The target is the addiction module antitoxin RelB from the Parcubacteria group.

Target sequence: MEKCKITYHPKVFKIDIPRLKYLAKKILPIIYKKLSFYPETYGLPLRSPLKGYWKLRIGDYRIIYKIVDNEIRIQVIGHRREVYEIVKRRLGLI

Starting nanobody, numbered sequentially along the chain: QVQLQESGGGLVQPGGSLRLSCTASESLSNLLSMGWYRQISGKERELVARILLIVNALDYSDSVKGRFTITRDNTKNTVYLQMNSLKRGDTAVYYCNAYYFRGGGLLEIWGQGTQVTVSS

Predicted structure:
């Protein structure tokens, strides 16, 4: 099975990953391991108002992504307490 | 305090090749990413190539895809940019860039820059 390409919303690289600080060293490898081959197996589809997006759970963190063909587009990485607020703001829903 | 030492620039004819090196003062396992940006005279710095070291993910600008290759050597704490089929438009100062972990934070650092000139 061919490996999925993982890309980032610009704010994920500029804001979300820096906010993880040292945790990026733990979280990023897990994202790549789980989402490169079986993004629909390890993630859960979201419902309205986020229909069409998926989430991956890593401890207290959530990764919100969209699947487009063989590309996994990471939209947000954040703590479960704030990730849905961040994604709604980033998508312009609030 | 991570330091970056660059080398490999110079003068080359169109169609020629150069290899840039950037050596970190710490193990690459302590860095998030390394890569090159370039500044063409009169323009802002632009990404050329980047490797997200902890997951070995590569990112190239469209203008260099198929001509430039970024690679790593963990034993030398070095990342290389192989530049083939060079064009006059590749003339620029090339800057090594890295993000590294320090304490509880993530810090950005730049090299001094290396001139690459493509001219007949």
């Amino acid at each position: 099975m061919e490996k999925c390409k993982i890309t980032y919303h610009p704010k994920v690289f500029k804001i979300d990953i820096p906010r993880l600080k040292y945790l990026a060293k733990k979280i990023l490898p897990i994202i790549y391991k789980k989402l490169s081959f079986y993004p629909e197996t390890y993630g859960l589809p979201l419902r309205s108002p986020l229909k069409g997006y998926w989430k991956l759970r890593i401890g207290d963190y959530r990764i919100i992504y969209k699947i487009v063909d063989n590309e996994i587009r990471i939209q947000v990485i954040g703590h479960r307490r704030e990730v849905y607020e961040i994604v709604k703001r980033r998508l312009g829903l609030i | 305090q991570v330091q970056l030492q660059e080398s490999g620039g110079g003068l080359v004819q169109p169609g020629g090749s150069l290899r840039l090196s950037c050596t970190a003062s710490e193990s690459l396992s302590n860095l998030l990413s390394m890569g090159w940006y370039r500044q063409i005279s009169g323009k802002e710095r632009e990404l050329v190539a980047r490797i997200l070291l902890i997951v070995n993910a590569l990112d190239y600008s469209d203008s260099v895809k198929g001509r430039f290759t970024i690679t790593r050597d963990n034993t030398k704490n070095t990342v290389y940019l192989q530049m083939n089929s060079l064009k006059r438009g590749d003339t620029a100062v090339y800057y090594c860039n890295a993000y590294y972990f320090r304490g509880g934070g993530l810090l950005e650092i730049w090299g001094q820059g290396t001139q690459v000139t493509v001219s007949s």

All structures and binding effects here are predictions from modelled interfaces, not measurements.

The first step is F101Y, in the binder's CDR3. From what the model says, it likely diminishes binding. F101 rests against the target's K21, Y22 and K25, whereas the variant cannot be placed reliably. The added hydroxyl may suit this patch of lysine stems and aromatic ring poorly. The starting design remains the incumbent, the best so far.

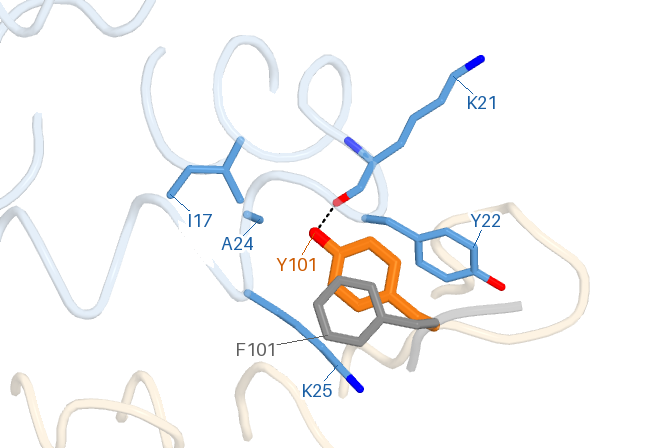
F101Y near the target's K21, Y22 and K25, with the old side chain gray, the new one orange and target residues blue. Only one of the repeated predictions is pictured each time, with dashes for its possible hydrogen bonds; the text counts only contacts that most of the models share.

F101L yields a binder predicted to grip the target less firmly than the incumbent. Again no dependable pose emerges. Leucine keeps the hydrophobic character but gives up the ring, which suggests that a broad, flat surface matters against the target's K21, Y22 and K25.

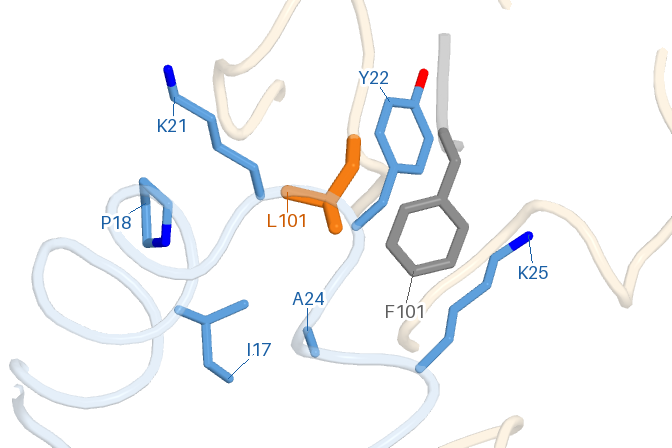
F101L with the target's K21, Y22 and K25.

Against the target, the CDR3 variant G105L is expected to perform far worse than the incumbent. G105 only grazes the target's K21, and with leucine the binding mode becomes uncertain. A bulky, greasy side chain may be a poor neighbour for that charged lysine.

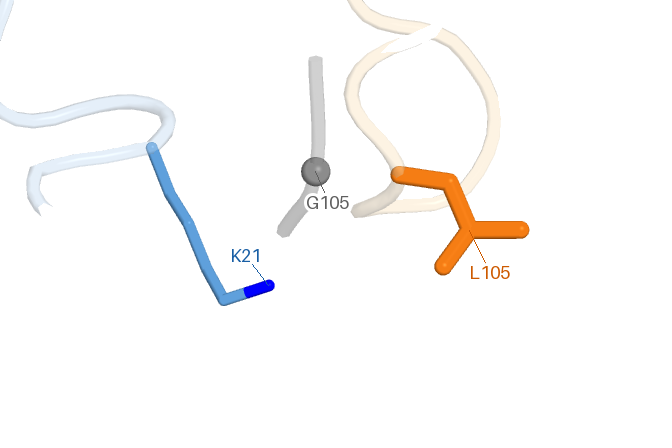
G105L beside the target's K21.

In silico, the V55D variant's affinity falls far below the incumbent's. V55, in CDR2, lies against the target's L28, P29 and Y32, and the aspartate variant finds no convincing fit. Burying a carboxylate there would probably cost it its surrounding water without offering a countercharge.

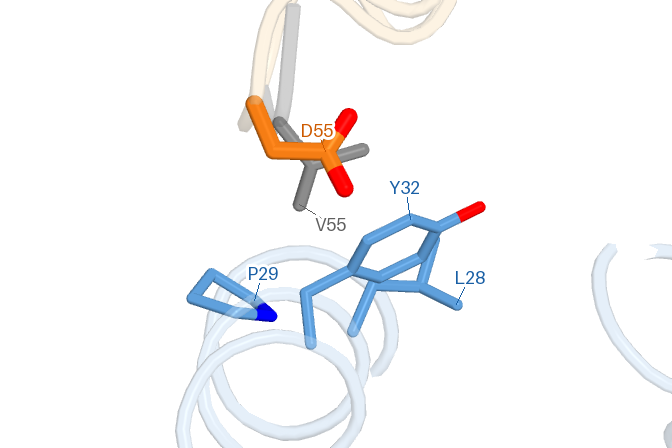
V55D laid onto the earlier design's pose, with the target's L28, P29 and Y32.

The model indicates that G104K, in CDR3, likely enhances binding greatly. G104 only brushes the target's K21 and Y22, while K104 forms a backbone-to-backbone hydrogen bond with Y22. Elsewhere, binder L32 gains contact with target L28, binder L52 reaches target Y32, and binder Y99 hydrogen-bonds to the backbone of target F13, although binder V55 leaves L28. Since the new bond at 104 uses the main chain, the benefit may come from replacing a flexible glycine and settling the loop. This variant becomes the incumbent.

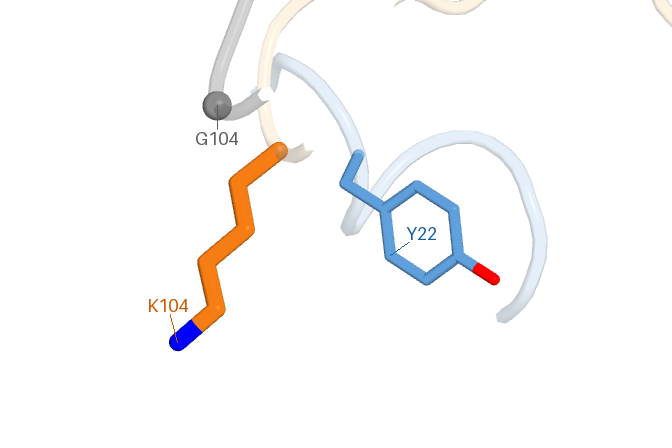
G104K with the target's Y22.

V55I gives a binder modelled to hold the target much less firmly than the incumbent. Isoleucine meets the target's P29 and Y32 just as valine does, but its surroundings shift. Binder L32 and I54 trade target L28 for I17 and K25 respectively, binder L52 loses target Y32, and binder L106 picks up target P18. Even a slightly larger side chain seems to nudge the binder off L28.

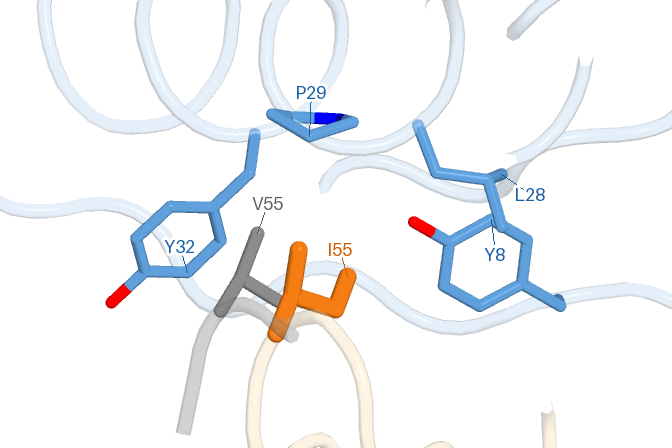
V55I among the target's Y8, L28, P29 and Y32.

The CDR3 variant Y99L is predicted to perform worse against the target than the incumbent. Y99 covers the target's F13 and P18 and hydrogen-bonds to the F13 backbone, while leucine keeps only the nonpolar contact with F13. The loss could reflect the missing ring, the missing bond or both, and this step cannot separate them.

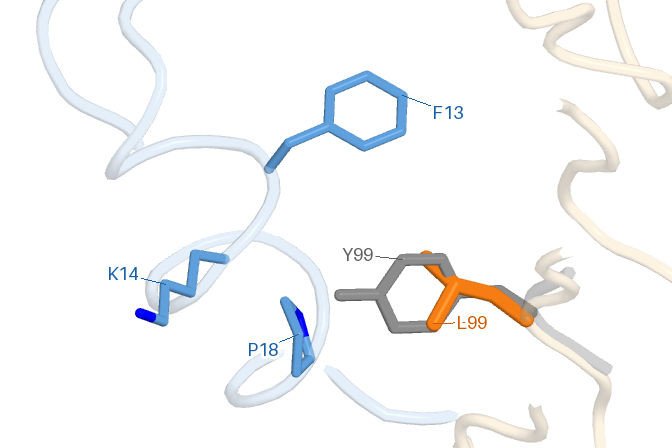
Y99L with the target's F13, K14 and P18.

With G105D, computed affinity improves over the incumbent. Glycine skims the target's K21 and Y22, whereas aspartate forms a salt bridge with K21, and binder I54 loses its contact with target P29. Given the leucine result here, the gain likely comes from complementary charge rather than from simply adding a side chain. G105D joins G104K in the incumbent.

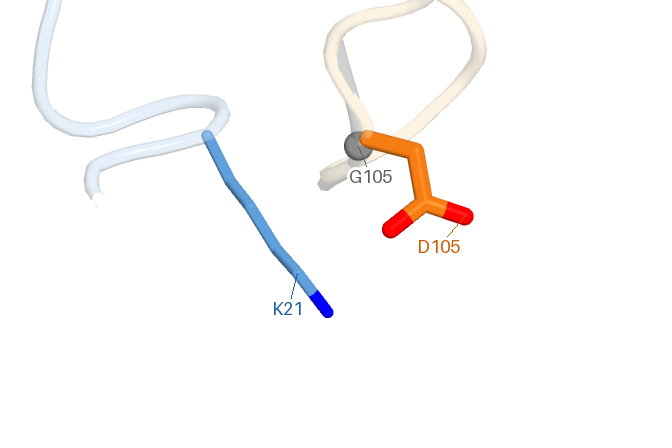
G105D beside the target's K21.

According to the model, L32G in CDR1 likely weakens binding severely. L32 leans on the target's L28, and without its side chain the complex has no well-defined arrangement. Glycine probably leaves a gap in the hydrophobic contact and may also loosen the loop.

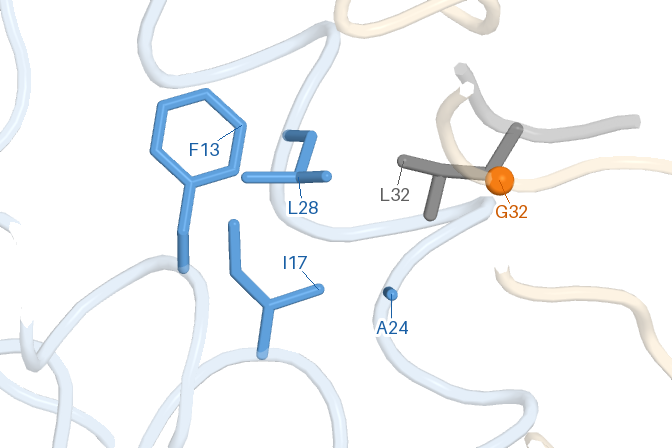
L32G with the target's F13, I17, A24 and L28.

F101Y, now made on a design carrying K104 and D105, yields a binder expected to grip less firmly than the incumbent. This time there is a pose to inspect. Tyrosine keeps phenylalanine's contacts with the target's Y22 and K25 and adds a hydrogen bond to the K25 backbone, while binder I54 regains target P29. These contacts do not explain the decline, though the new bond may fail to repay the cost of taking a hydroxyl out of water.

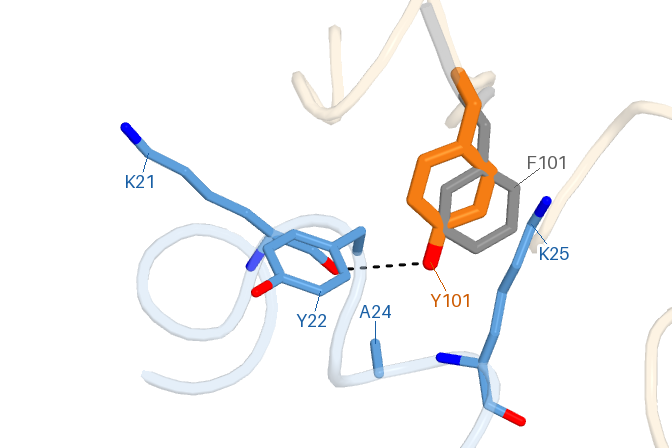
F101Y with the target's K21, Y22, A24 and K25.

Against the target, the CDR2 variant L52I performs better than the incumbent in the model. L52 touches the target's F13, L28 and Y32, whereas I52 sits against Y8 and F13, and binder V55 recovers target L28. The two side chains are the same size, so branching closer to the backbone plausibly lets this loop fit the hydrophobic surface more neatly. L52I is carried forward in the new incumbent.

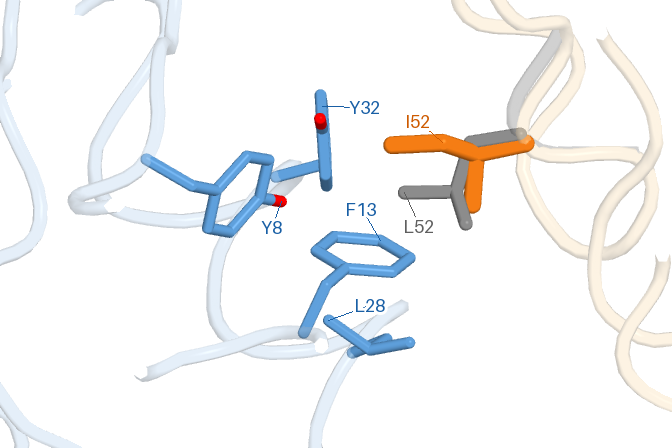
L52I among the target's Y8, F13, L28 and Y32.

In silico, the G103V variant's affinity is on par with the incumbent's. Glycine and valine alike make only glancing contact with the target's Y22, so this CDR3 position appears to lie at the edge of the interface. The incumbent keeps G103.

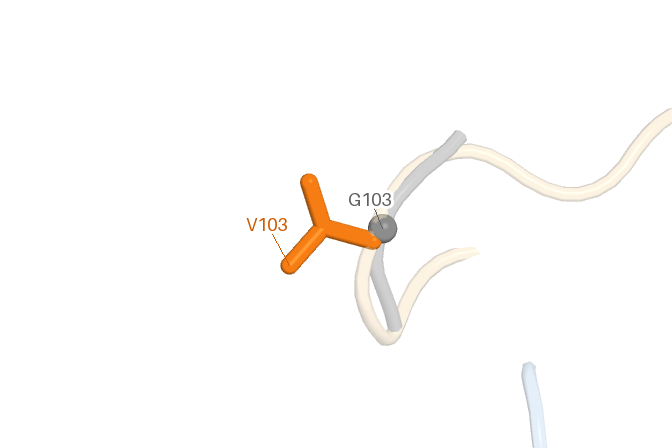
G103V, with no target residue close enough to be drawn.

From the model, I52W likely diminishes binding sharply. Tryptophan keeps isoleucine's contacts with the target's Y8 and F13 and extends to I17 and L28. Binder I54 gains target K25 and P29, but binder V55 loses L28. The large ring may wedge into a space suited to a smaller side chain and displace its neighbours, so touching more of the target need not mean fitting it better.

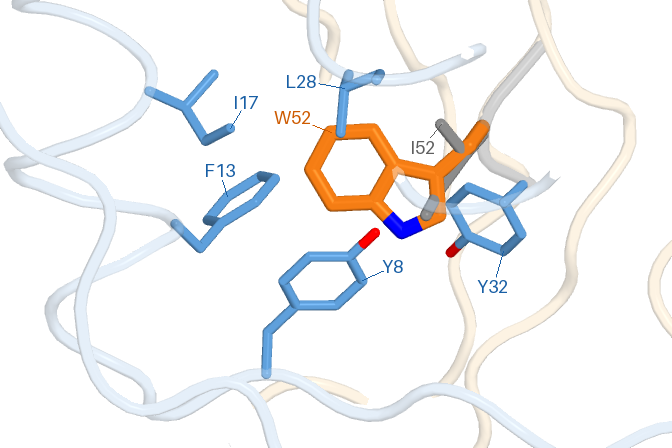
I52W among the target's Y8, F13, I17, L28 and Y32.

L106R produces a binder whose predicted grip is far weaker than the incumbent's. L106, in CDR3, nestles against the target's I17 and K21, and the arginine variant cannot be positioned with confidence. Arginine likely spoils a nonpolar contact, and it also brings positive charge to a lysine-rich surface.

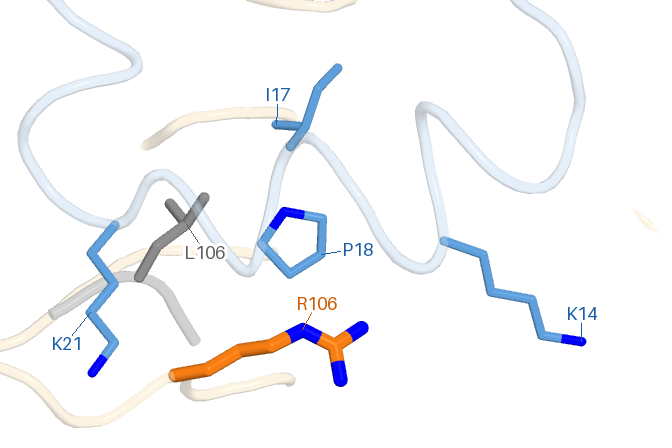
L106R with the target's K14, I17, P18 and K21.

The A57I variant is modelled to perform worse against the target than the incumbent. Both side chains at this CDR2 position touch the target's Y32, so the contacts offer no clear explanation. There may simply be little room beside the ring.

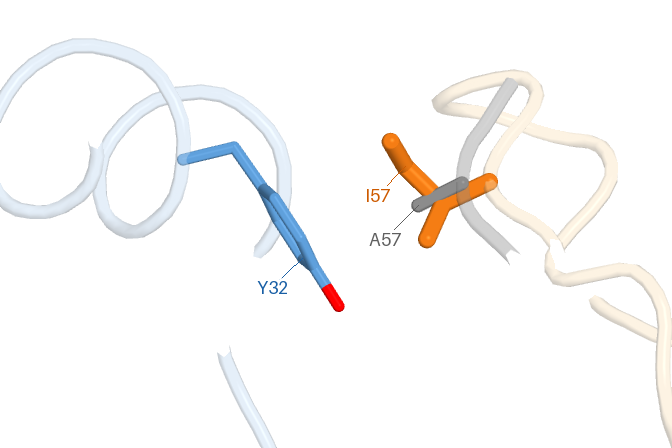
A57I beside the target's Y32.

For L106G, computed affinity drops steeply relative to the incumbent. The side chain that meets the target's I17 and K21 is gone, and no reliable pose remains. Glycine adds no charge, so together with the arginine result this points to leucine's hydrophobic bulk as important in itself.

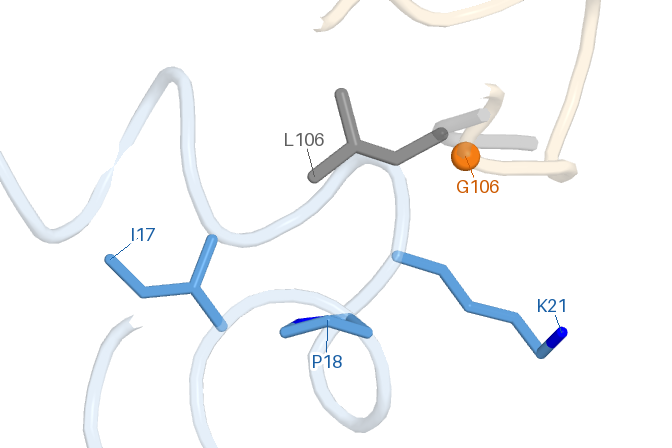
L106G with the target's I17, P18 and K21.

The model suggests that Y99F likely has little or no effect on binding. Phenylalanine loses the hydrogen bond to the backbone of target F13 but still covers F13 and P18. Since leucine loses P18 as well and fares worse, the ring appears to matter more than the hydroxyl. The incumbent keeps Y99.

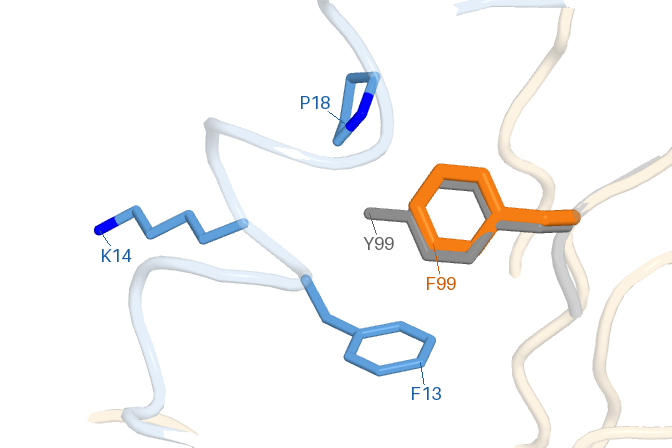
Y99F with the target's F13, K14 and P18.

K104V yields a binder predicted to grip about as firmly as the incumbent. Valine makes the same backbone-to-backbone hydrogen bond with the target's Y22. This supports the inference that the earlier gain at 104 comes from main-chain geometry rather than lysine's charge. K104 stays.

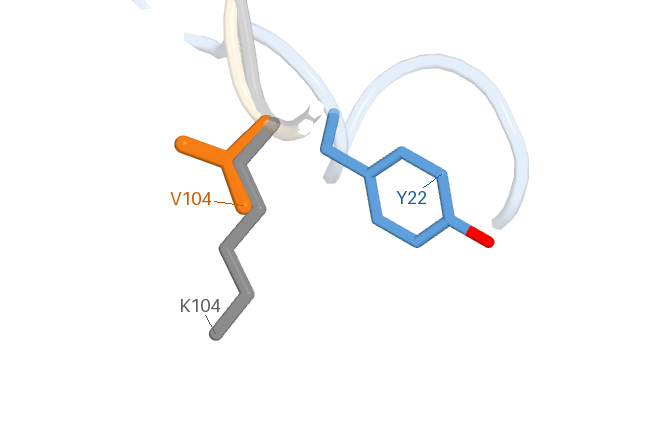
K104V with the target's Y22.

The best design overall carries L52I, G104K and G105D. Its interface is modelled with confidence, and it is predicted to bind far better than the starting nanobody.

Final sequence: QVQLQESGGGLVQPGGSLRLSCTASESLSNLLSMGWYRQISGKERELVARIILIVNALDYSDSVKGRFTITRDNTKNTVYLQMNSLKRGDTAVYYCNAYYFRGKDLLEIWGQGTQVTVSS

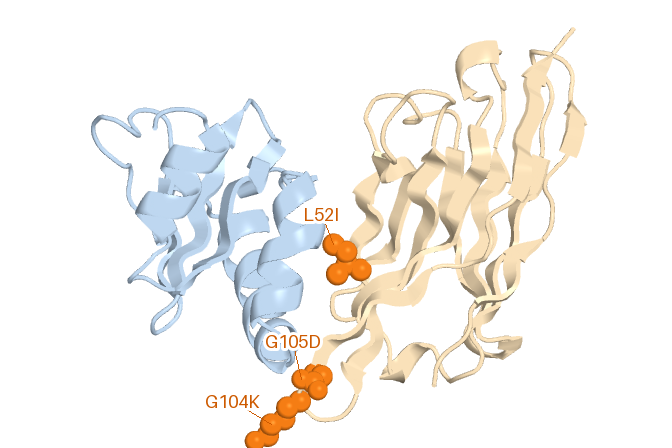
The final complex, with the target pale blue, the binder pale orange and the side chains that differ from the start as orange spheres.

The predictions favor a binder that covers the target's Y8, F13, L28, P29 and Y32 with closely fitted hydrophobic side chains. On the binder, that means leucine at 32, isoleucine at 52, valine at 55 and a small alanine at 57. Binder R50 and I54 also lie against target F13 and L28 respectively, but are never varied. Binder K65, in the framework, sits near the like-charged target K5 and is also untested.

In CDR3, the predictions favor an aromatic ring at 99 over target F13 and P18, phenylalanine at 101 against target Y22 and K25, and leucine at 106 against target I17 and K21. Position 104 does better with lysine or valine than with glycine, apparently through its backbone bond to target Y22, and 105 benefits from an aspartate paired with target K21. Position 103 tolerates glycine or valine.

The changes to avoid, by these predictions, are extra bulk at 52, 55 or 57, charge at 55 or 106, glycine at 32 or 106, leucine at 99, 101 or 105, and an added hydroxyl at 101.